User: What is the starting design, and how does it sit on its target?

The target, a cyanobacterial ArsR-family transcriptional regulator: MPSSNLSGMLTCFRALSDPIRLNVINLLQEKEMCVGDICLALKIAQPKLSFHLRVLRESGLLQTRQEGRWIYYRLNPLQFQALIESLAQSASD

The starting antibody Fv: VH: EVQLQQSGPELVKPGASVKMSCKASGYNFTSDAIHWVKQKPGQGLEWIGFIRPKNGETKYNEKFKGKATLTSDKSSSTAYMELSSLTSKDSAVYYCARGLGGTDAFGYWGQGTTLTVSS VL: DVLMTQTPLSLPVSLGDQASISCRSSQSLVNELGNTYLEWYLQKPGQSPKLLIYKVSNRFSGVPDRFSGSGSGTDFTLKISRVEAEDLGVYYCFQGTAFPPTFGGGTKLEIK

Predicted starting complex, target first:
Amino acid sequence: MPSSNLSGMLTCFRALSDPIRLNVINLLQEKEMCVGDICLALKIAQPKLSFHLRVLRESGLLQTRQEGRWIYYRLNPLQFQALIESLAQSASD
Amino acid sequence: EVQLQQSGPELVKPGASVKMSCKASGYNFTSDAIHWVKQKPGQGLEWIGFIRPKNGETKYNEKFKGKATLTSDKSSSTAYMELSSLTSKDSAVYYCARGLGGTDAFGYWGQGTTLTVSS
Amino acid sequence: DVLMTQTPLSLPVSLGDQASISCRSSQSLVNELGNTYLEWYLQKPGQSPKLLIYKVSNRFSGVPDRFSGSGSGTDFTLKISRVEAEDLGVYYCFQGTAFPPTFGGGTKLEIK
């Protein structure tokens, strides 16, 4: 039994418990986006969005890549799958 | 020697479109983004957008969406900007610039293309 | 958009003087990875802009060491320790941290 599994799950649930961060997750379903693209889509100031992106990245739910000065955010499917599998275990009969 | 050679000046009527070019030499064209910058006479500089020749990715300043279209041709090492539905507000000098790897700072600039939209 | 305010708008100098140009942004230019994409450009009459300084304080290749950049957060400065005739022109600060990238309004360095 992994000793950090509960702590990692808690961090992910905390990261998902915000309407802005859920909207970010939705936007990233199709493709990676820069912070500027997400700001435009959500009509939110960049300093505020950057806080939310940091929370999501630190949870492992988002990954980044950098090209020049541009930071591209994408969903981390492995982290989402791990969370889904953990929840499914609790829901099974 | 890195060079960005831009196409010559354009004199056009309102409502027309224009496509200007930026030919790169002296480096690997696909290694860095090509940025476009507008300068109206006696005024400051505005960032229009960029294109990454390696994969065709573009980003636009919202002010120029619908106005500017950025393309490139890897085989000729040339970036293009098309400006549509021209008005006198589009009269300016337009620069292309190479964004340096790692920072995207504009280390190399073309000589500029002067666009005059006569009304 | 991030507003970049330069002061002064015009800076008359004698050759050999020290010159100092200020650039202030309407928000912090530190990105989430701790990088600050603040740049300085010089445009001489009839020429394209030329890069002087990137990432606040790094001189671009071929830029003389009499140019120095400094600052953090929202306040940035370009200094020229001894102005030469080739330094005359319009100086622009630029931020690439926030989207869209934006330029300052310019500072004209001229002989008094």
């Amino acid at each position: 039994m992994p000793s950090s599994n509960l702590s990692g799950m808690l961090t992910c649930f905390r990261a998902l418990s915000d309407p802005i961060r859920l909207n970010v997750i939705n936007l990233l379903q199709e493709k990676e986006m820069c912070v500027g693209d997400i700001c435009l889509a959500l009509k939110i100031a960049q300093p505020k969005l950057s806080f939310h992106l940091r929370v999501l990245r630190e949870s492992g739910l988002l990954q980044t890549r950098q090209e020049g000065r541009w930071i591209y955010y994408r969903l981390n499917p492995l982290q989402f799958q791990a969370l889904i599998e953990s929840l499914a275990q609790s829901a099974s009969d | 020697e890195v060079q960005l050679q831009q196409s010559g000046p354009e004199l056009v009527k309102p409502g027309a479109s224009v496509k200007m070019s930026c030919k790169a030499s002296g480096y690997n064209f696909t290694s860095d983004a090509i940025h476009w910058v507008k300068q109206k006479p006696g005024q400051g500089l505005e960032w229009i957008g960029f294109i990454r020749p390696k994969n065709g990715e573009t980003k636009y300043n919202e002010k120029f969406k619908g106005k500017a279209t950025l393309t490139s041709d890897k085989s000729s090492s040339t970036a293009y900007m098309e400006l549509s539905s021209l008005t006198s507000k589009d009269s300016a000098v337009y620069y292309c610039a190479r964004g340096l790897g790692g920072t995207d700072a504009f280390g190399y600039w073309g000589q500029g293309t002067t666009l005059t939209v006569s009304s | 958009d991030v507003l970049m305010t330069q002061t002064p708008l015009s800076l008359p100098v004698s050759l050999g003087d020290q010159a100092s140009i200020s650039c202030r942004s309407s928000q912090s230019l530190v990105n989430e990875l701790g990088n600050t994409y603040l740049e300085w450009y010089l445009q001489k009459p009839g020429q394209s802009p030329k890069l002087l300084i990137y990432k606040v304080s790094n001189r671009f290749s071929g830029v003389p060491d009499r140019f120095s950049g400094s600052g953090s957060g929202t306040d940035f400065t370009l200094k020229i320790s001894r102005v030469e005739a080739e330094d005359l022109g319009v100086y622009y600060c630029f931020q690439g941290t926030a989207f869209p990238p934006t330029f300052g309004g310019g500072t004209k360095l001229e002989i008094k």

Expert: The structures are models, and every gain, loss or lack of change described here is a computed estimate, not a measurement. H: and L: mark the antibody's heavy and light chains, each numbered sequentially; unprefixed residues belong to the target.

The Fv gathers around the target's R69 loop and neighboring strands. H:D104 and L:E39 meet R69, while H:W47, H:F50 and L:F99 lie against W70. In CDR-H2, H:R52 and H:K54 pair with E67, and H:K59 with D37. CDR-L1 covers I71 and Y73. This design begins as the running best, and each mutant is built on and compared with whichever design holds that place.

User: What happens with H:F106V and L:G96D?

Expert: Predicted affinity decreases sharply, so neither is kept. H:F106 only grazes R69, while L:G96 hydrogen-bonds to it through the backbone. The mutant has no reliable pose. Aspartate might crowd the space glycine leaves open, or losing the phenylalanine might unsettle CDR-H3.

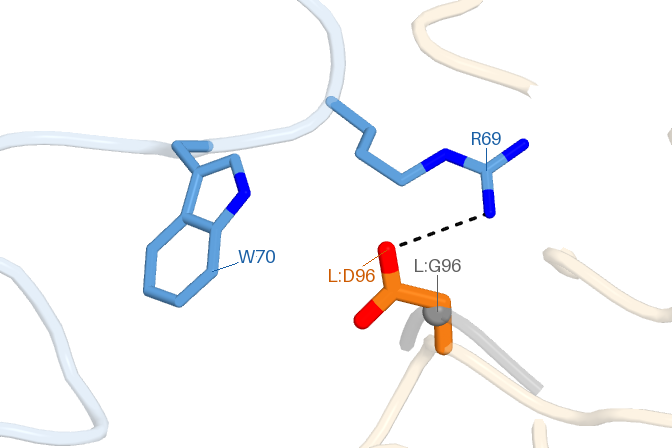
L:G96D near R69 and W70, with the old side chain gray, the new one orange and target residues blue. In every panel, a dashed line is a polar contact in that particular model; the text counts only contacts that most of the models share.

User: How about H:G101S with L:E32D?

Expert: Predicted affinity is essentially unchanged, and the starting design stays. H:101 makes no lasting target contact either way. The shorter acid at L:32 keeps the hydrogen bond to Y73 but trades packing on I71 and Y73 for packing and hydrogen bonding with S50, plausibly an even exchange.

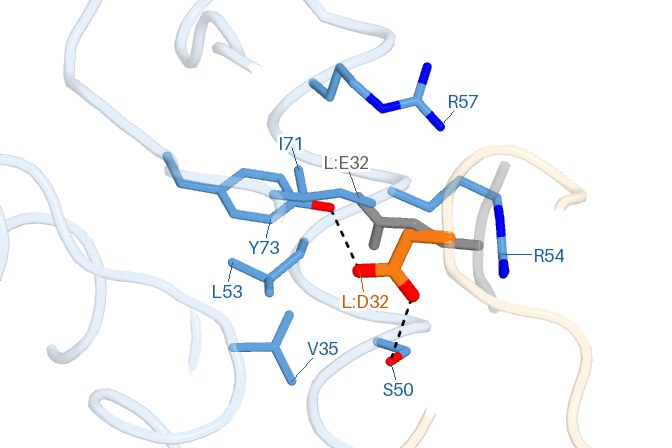
L:E32D beside S50, I71 and Y73.

User: And L:Q27T with L:E32I?

Expert: This mutant ranks worse and is dropped. Threonine at L:27 scarcely reaches P47, where glutamine rests. Isoleucine at L:32 lies against L53, R54 and Y73, but its side chain cannot hydrogen-bond to Y73. Either loss could outweigh the new nonpolar contact.

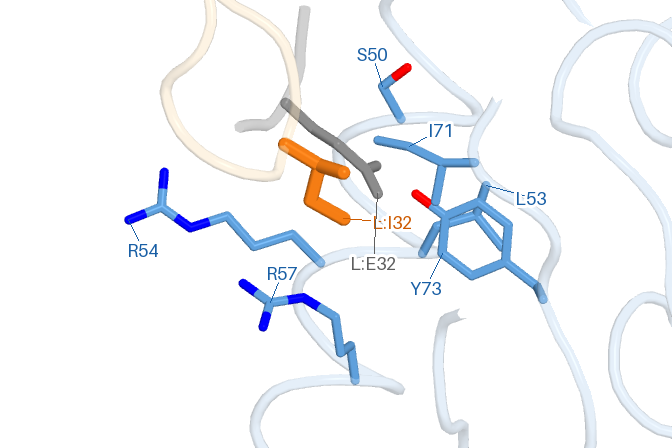
L:E32I among L53, R54 and Y73.

User: What do L:Y37L and L:T97V do?

Expert: They are predicted to diminish binding and are not retained. Leucine still touches R69 but lacks tyrosine's hydrogen bond to Q66, and the L:G96 bond to R69 disappears. L:V97 gains a backbone hydrogen bond with Q46, and H:D104 a salt bridge with R69, apparently without compensating.

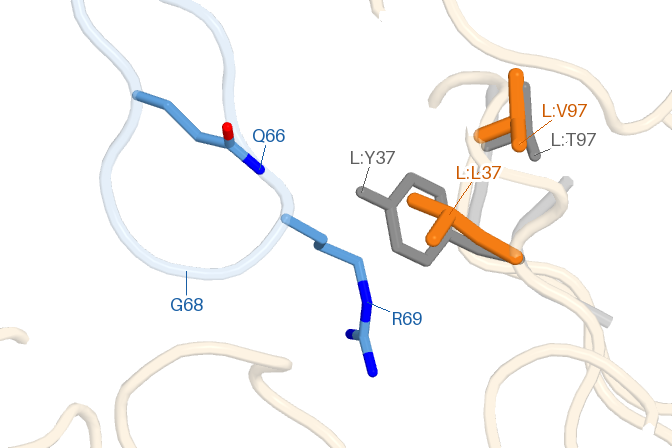
L:Y37L and L:T97V, shown with Q66, G68 and R69.

User: What about H:R52Y, H:K59F and L:T97H?

Expert: The mutant ranks far worse and is discarded. No dependable pose emerges. The aromatic replacements remove the positive charges that pair H:R52 with E67 and H:K59 with D37, a likely cost, though histidine at L:97, near Q46, could contribute.

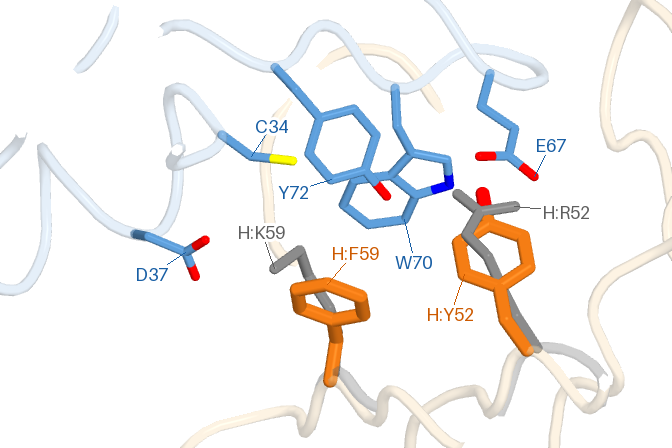
H:K59F and H:R52Y near D37, E67, W70 and Y72, with the mutant overlaid on the earlier pose.

User: How do H:K59V and H:D104Q fare?

Expert: Predicted affinity falls steeply, leaving the running best as it is. The placement becomes uncertain. Valine cannot reproduce lysine's salt bridge to D37, and glutamine is longer and uncharged where H:D104 fits against R69 and hydrogen-bonds to W70. Either could be responsible.

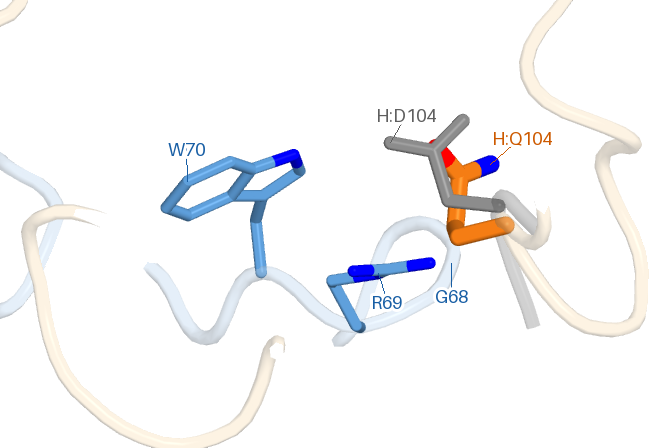
H:D104Q next to G68, R69 and W70.

User: What comes of H:G102P with L:Y37E?

Expert: Predicted affinity increases, and this becomes the running best. Glutamate at L:37 gives up the Q66 hydrogen bond for a salt bridge with R69. H:D104 also bridges to R69, while the backbone bonds from H:T103 and L:G96 lapse. Surrounding the arginine with acids plausibly helps. Proline, like glycine, only brushes G68 and R69, but may contribute by stiffening CDR-H3.

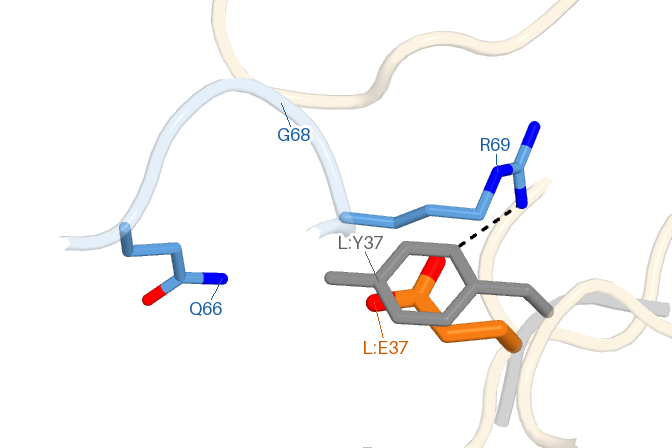
L:Y37E alongside Q66, G68 and R69.

User: And H:T103D with L:E37Y?

Expert: These are predicted to diminish binding greatly, so neither stays. Tyrosine recovers the Q66 hydrogen bond but forfeits the R69 salt bridge. H:D103 forms a backbone hydrogen bond with R69 without pairing with its charge, suggesting that an acid's exact position matters.

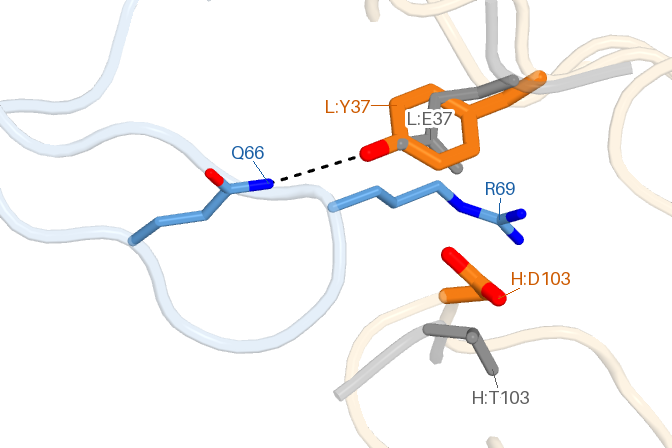
L:E37Y and H:T103D, shown with Q66 and R69.

User: What is the effect of H:F50W and H:D104N?

Expert: The pair ranks much worse and is set aside. The model cannot settle on a pose. Asparagine retains aspartate's shape but lacks the charge that pairs with R69, while tryptophan may be too bulky where H:F50 meets W70. Their effects cannot be separated.

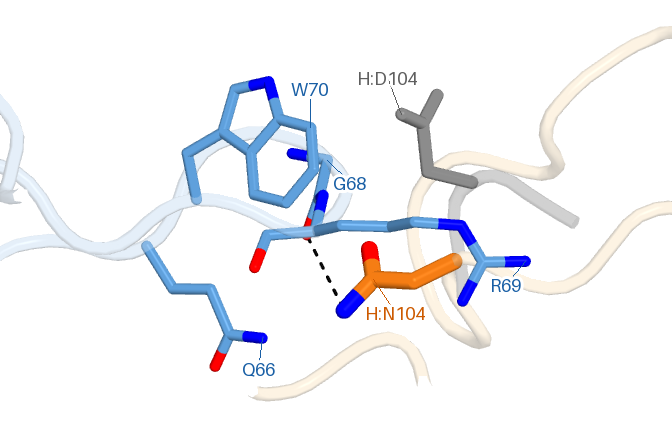
H:D104N near R69 and W70.

User: How about L:Q27M, L:E32N and L:L33V?

Expert: Together they are predicted to boost binding, and all enter the running best. Methionine keeps the contact with P47, and valine those with Q66 and I71. Asparagine at L:32 stops packing on I71 and Y73 but keeps the Y73 hydrogen bond, adding one to the S50 backbone and a backbone-mediated one with R57. L:N31 now meets I71, and H:D104 packs against W70. The richer hydrogen bonding may help, though no replacement is tested alone.

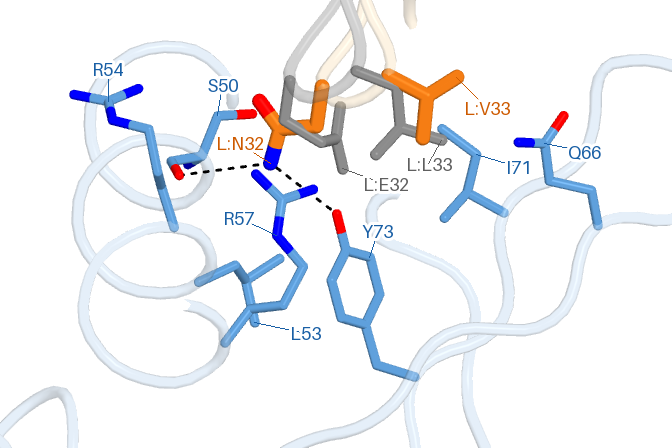
L:E32N and L:L33V with S50, R57, Q66, I71 and Y73.

User: What about L:N32D, L:V33L and L:E37Y?

Expert: Predicted affinity decreases, and the running best holds. Aspartate loses S50, perhaps because it lacks asparagine's hydrogen-bond donor, and leucine touches I71 but not Q66. With tyrosine back at L:37, both that position and H:D104 lose their salt bridges to R69. The returning Q66 hydrogen bond and backbone bonds to R69 seem insufficient compensation.

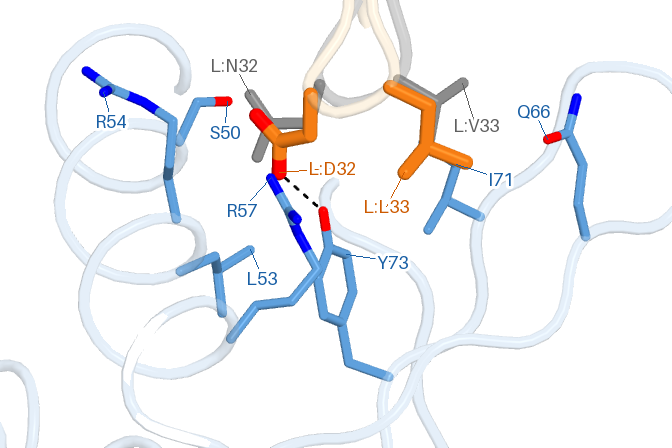
L:N32D and L:V33L near S50, Q66, I71 and Y73.

User: What do H:D104Q and L:V33S give?

Expert: They give a large drop in predicted affinity and are left behind. No trustworthy pose remains. Glutamine again removes the acid beside R69, now with H:K59 intact, which strengthens the suspicion that H:D104 matters. Serine also puts a polar group where valine meets I71.

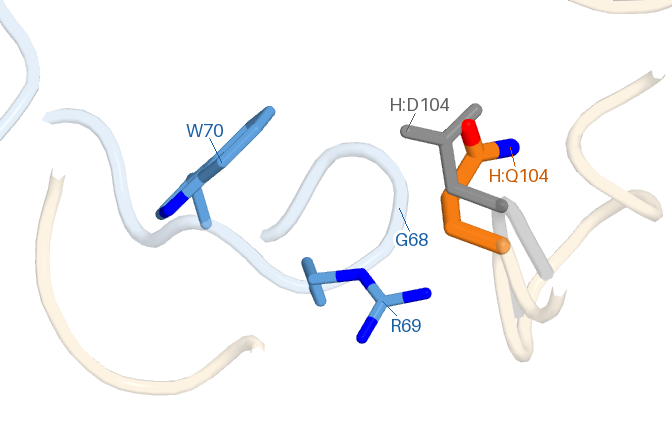
H:D104Q beside G68, R69 and W70.

User: And L:N32F with L:G96R?

Expert: This mutant ranks far worse and goes no further. Its pose is unresolved. Phenylalanine cannot supply asparagine's side-chain hydrogen bonds near S50 and Y73, and arginine at L:96 would bring bulk and a like charge close to R69. Both are plausible liabilities.

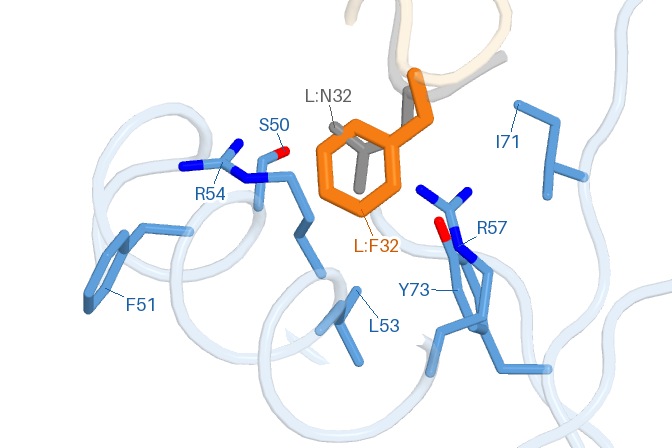
L:N32F near S50, R54 and Y73, with the mutant superposed on the earlier pose.

User: How does the combination of H:R52M, H:D104L and L:P101V do?

Expert: It is predicted to diminish binding severely and is not adopted. There is no convincing pose to inspect. Nonpolar side chains at H:52 and H:104 cannot form the salt bridges to E67 and R69, and valine replaces a proline that rests against W70. Any of these could matter.

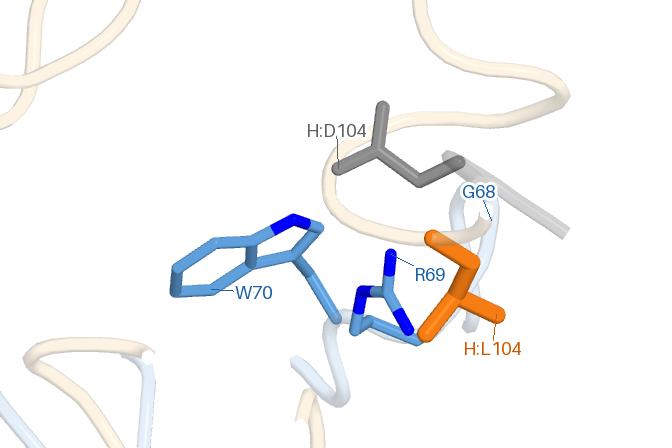
H:D104L by R69 and W70, with the mutant placed on the earlier pose.

User: What happens with L:V33A and L:A98G?

Expert: The mutant ranks better and takes over as the running best. Alanine at L:33 keeps I71 while releasing Q66, and L:N32 shifts its packing from S50 to R54. L:98 remains at the fringe of Q46. Smaller side chains may let the loops settle, but the contacts do not clearly explain the gain.

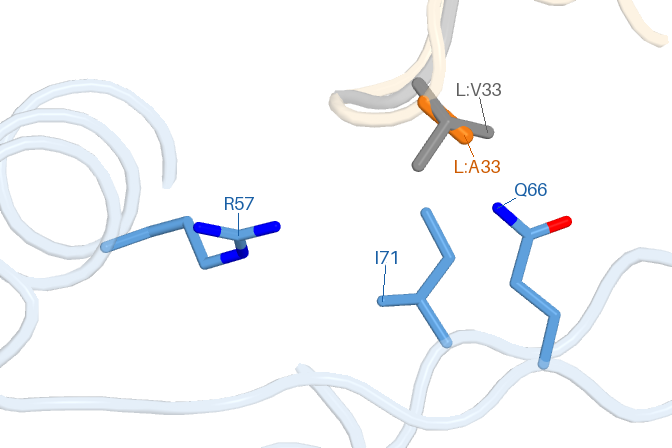
L:V33A with R57, Q66 and I71.

User: What about H:R52P and L:N32Y?

Expert: Predicted affinity decreases dramatically, so neither is carried forward. The model finds no firm placement. Proline removes arginine's links to E67 and Y72 and may distort CDR-H2. Tyrosine may be too large where L:N32 hydrogen-bonds to S50, R54 and Y73.

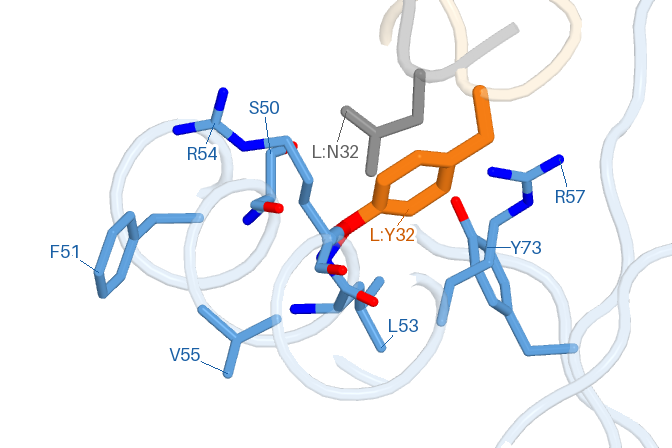
L:N32Y among S50, R54 and Y73.

User: And H:R52V with H:K59R?

Expert: They rank far worse, and the running best is unchanged. Valine touches E67 but loses the salt bridge there and the hydrogen bond to Y72. H:K54 also loses its pairing with E67, while the acidic H:E57 sits close to that like charge. Arginine at H:59 retains D37 and C34, but neither it nor H:W47 now packs on W70. Uncompensated charge at E67 and poorer cover of W70 are both possible causes.

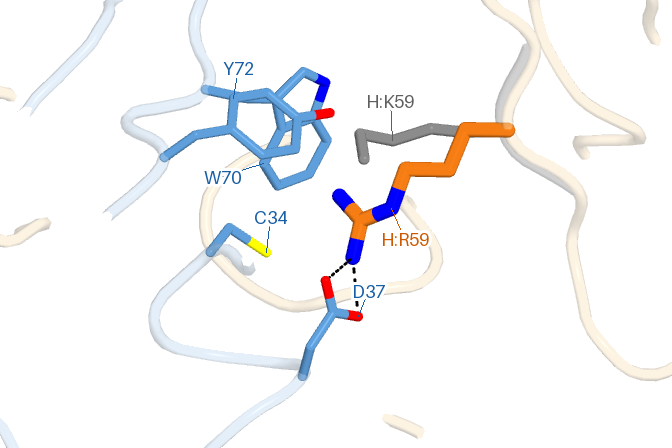
H:K59R near C34, D37, W70 and Y72, with the previous binder overlaid on the new pose.

User: Which design is best overall?

Expert: The best carries H:G102P, L:Q27M, L:E32N, L:L33A, L:Y37E and L:A98G. It ranks far better than the start, and its interface is predicted with confidence.

Its sequence: VH: EVQLQQSGPELVKPGASVKMSCKASGYNFTSDAIHWVKQKPGQGLEWIGFIRPKNGETKYNEKFKGKATLTSDKSSSTAYMELSSLTSKDSAVYYCARGLGPTDAFGYWGQGTTLTVSS VL: DVLMTQTPLSLPVSLGDQASISCRSSMSLVNNAGNTELEWYLQKPGQSPKLLIYKVSNRFSGVPDRFSGSGSGTDFTLKISRVEAEDLGVYYCFQGTGFPPTFGGGTKLEIK

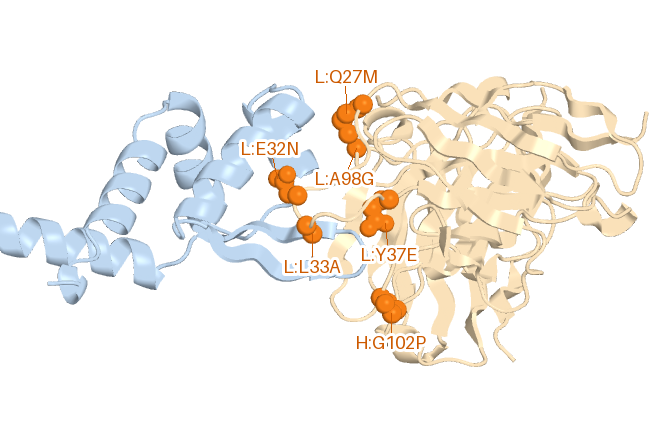
The final complex, with the target pale blue, the binder pale orange and side chains that differ from the start as orange spheres.

User: What does this target want from a binder?

Expert: The predictions favor acids around R69, at L:37, L:39 and H:104, and positive charges at H:52 and H:54 for E67 and at H:59 for D37. Nearby W70 is covered by the rings of H:W47, H:F50, L:F99 and L:P101. Along CDR-L1, they favor a compact, neutral hydrogen-bonding residue at L:32 for S50, R54 and Y73, a small nonpolar one at L:33 for I71, and enough length at L:27 to reach P47.

They argue against replacing H:D104, H:R52 or H:K59, putting aromatics at L:32, or adding charged side chains at L:96. Because the replacements come in combinations, these preferences remain inferences about individual positions.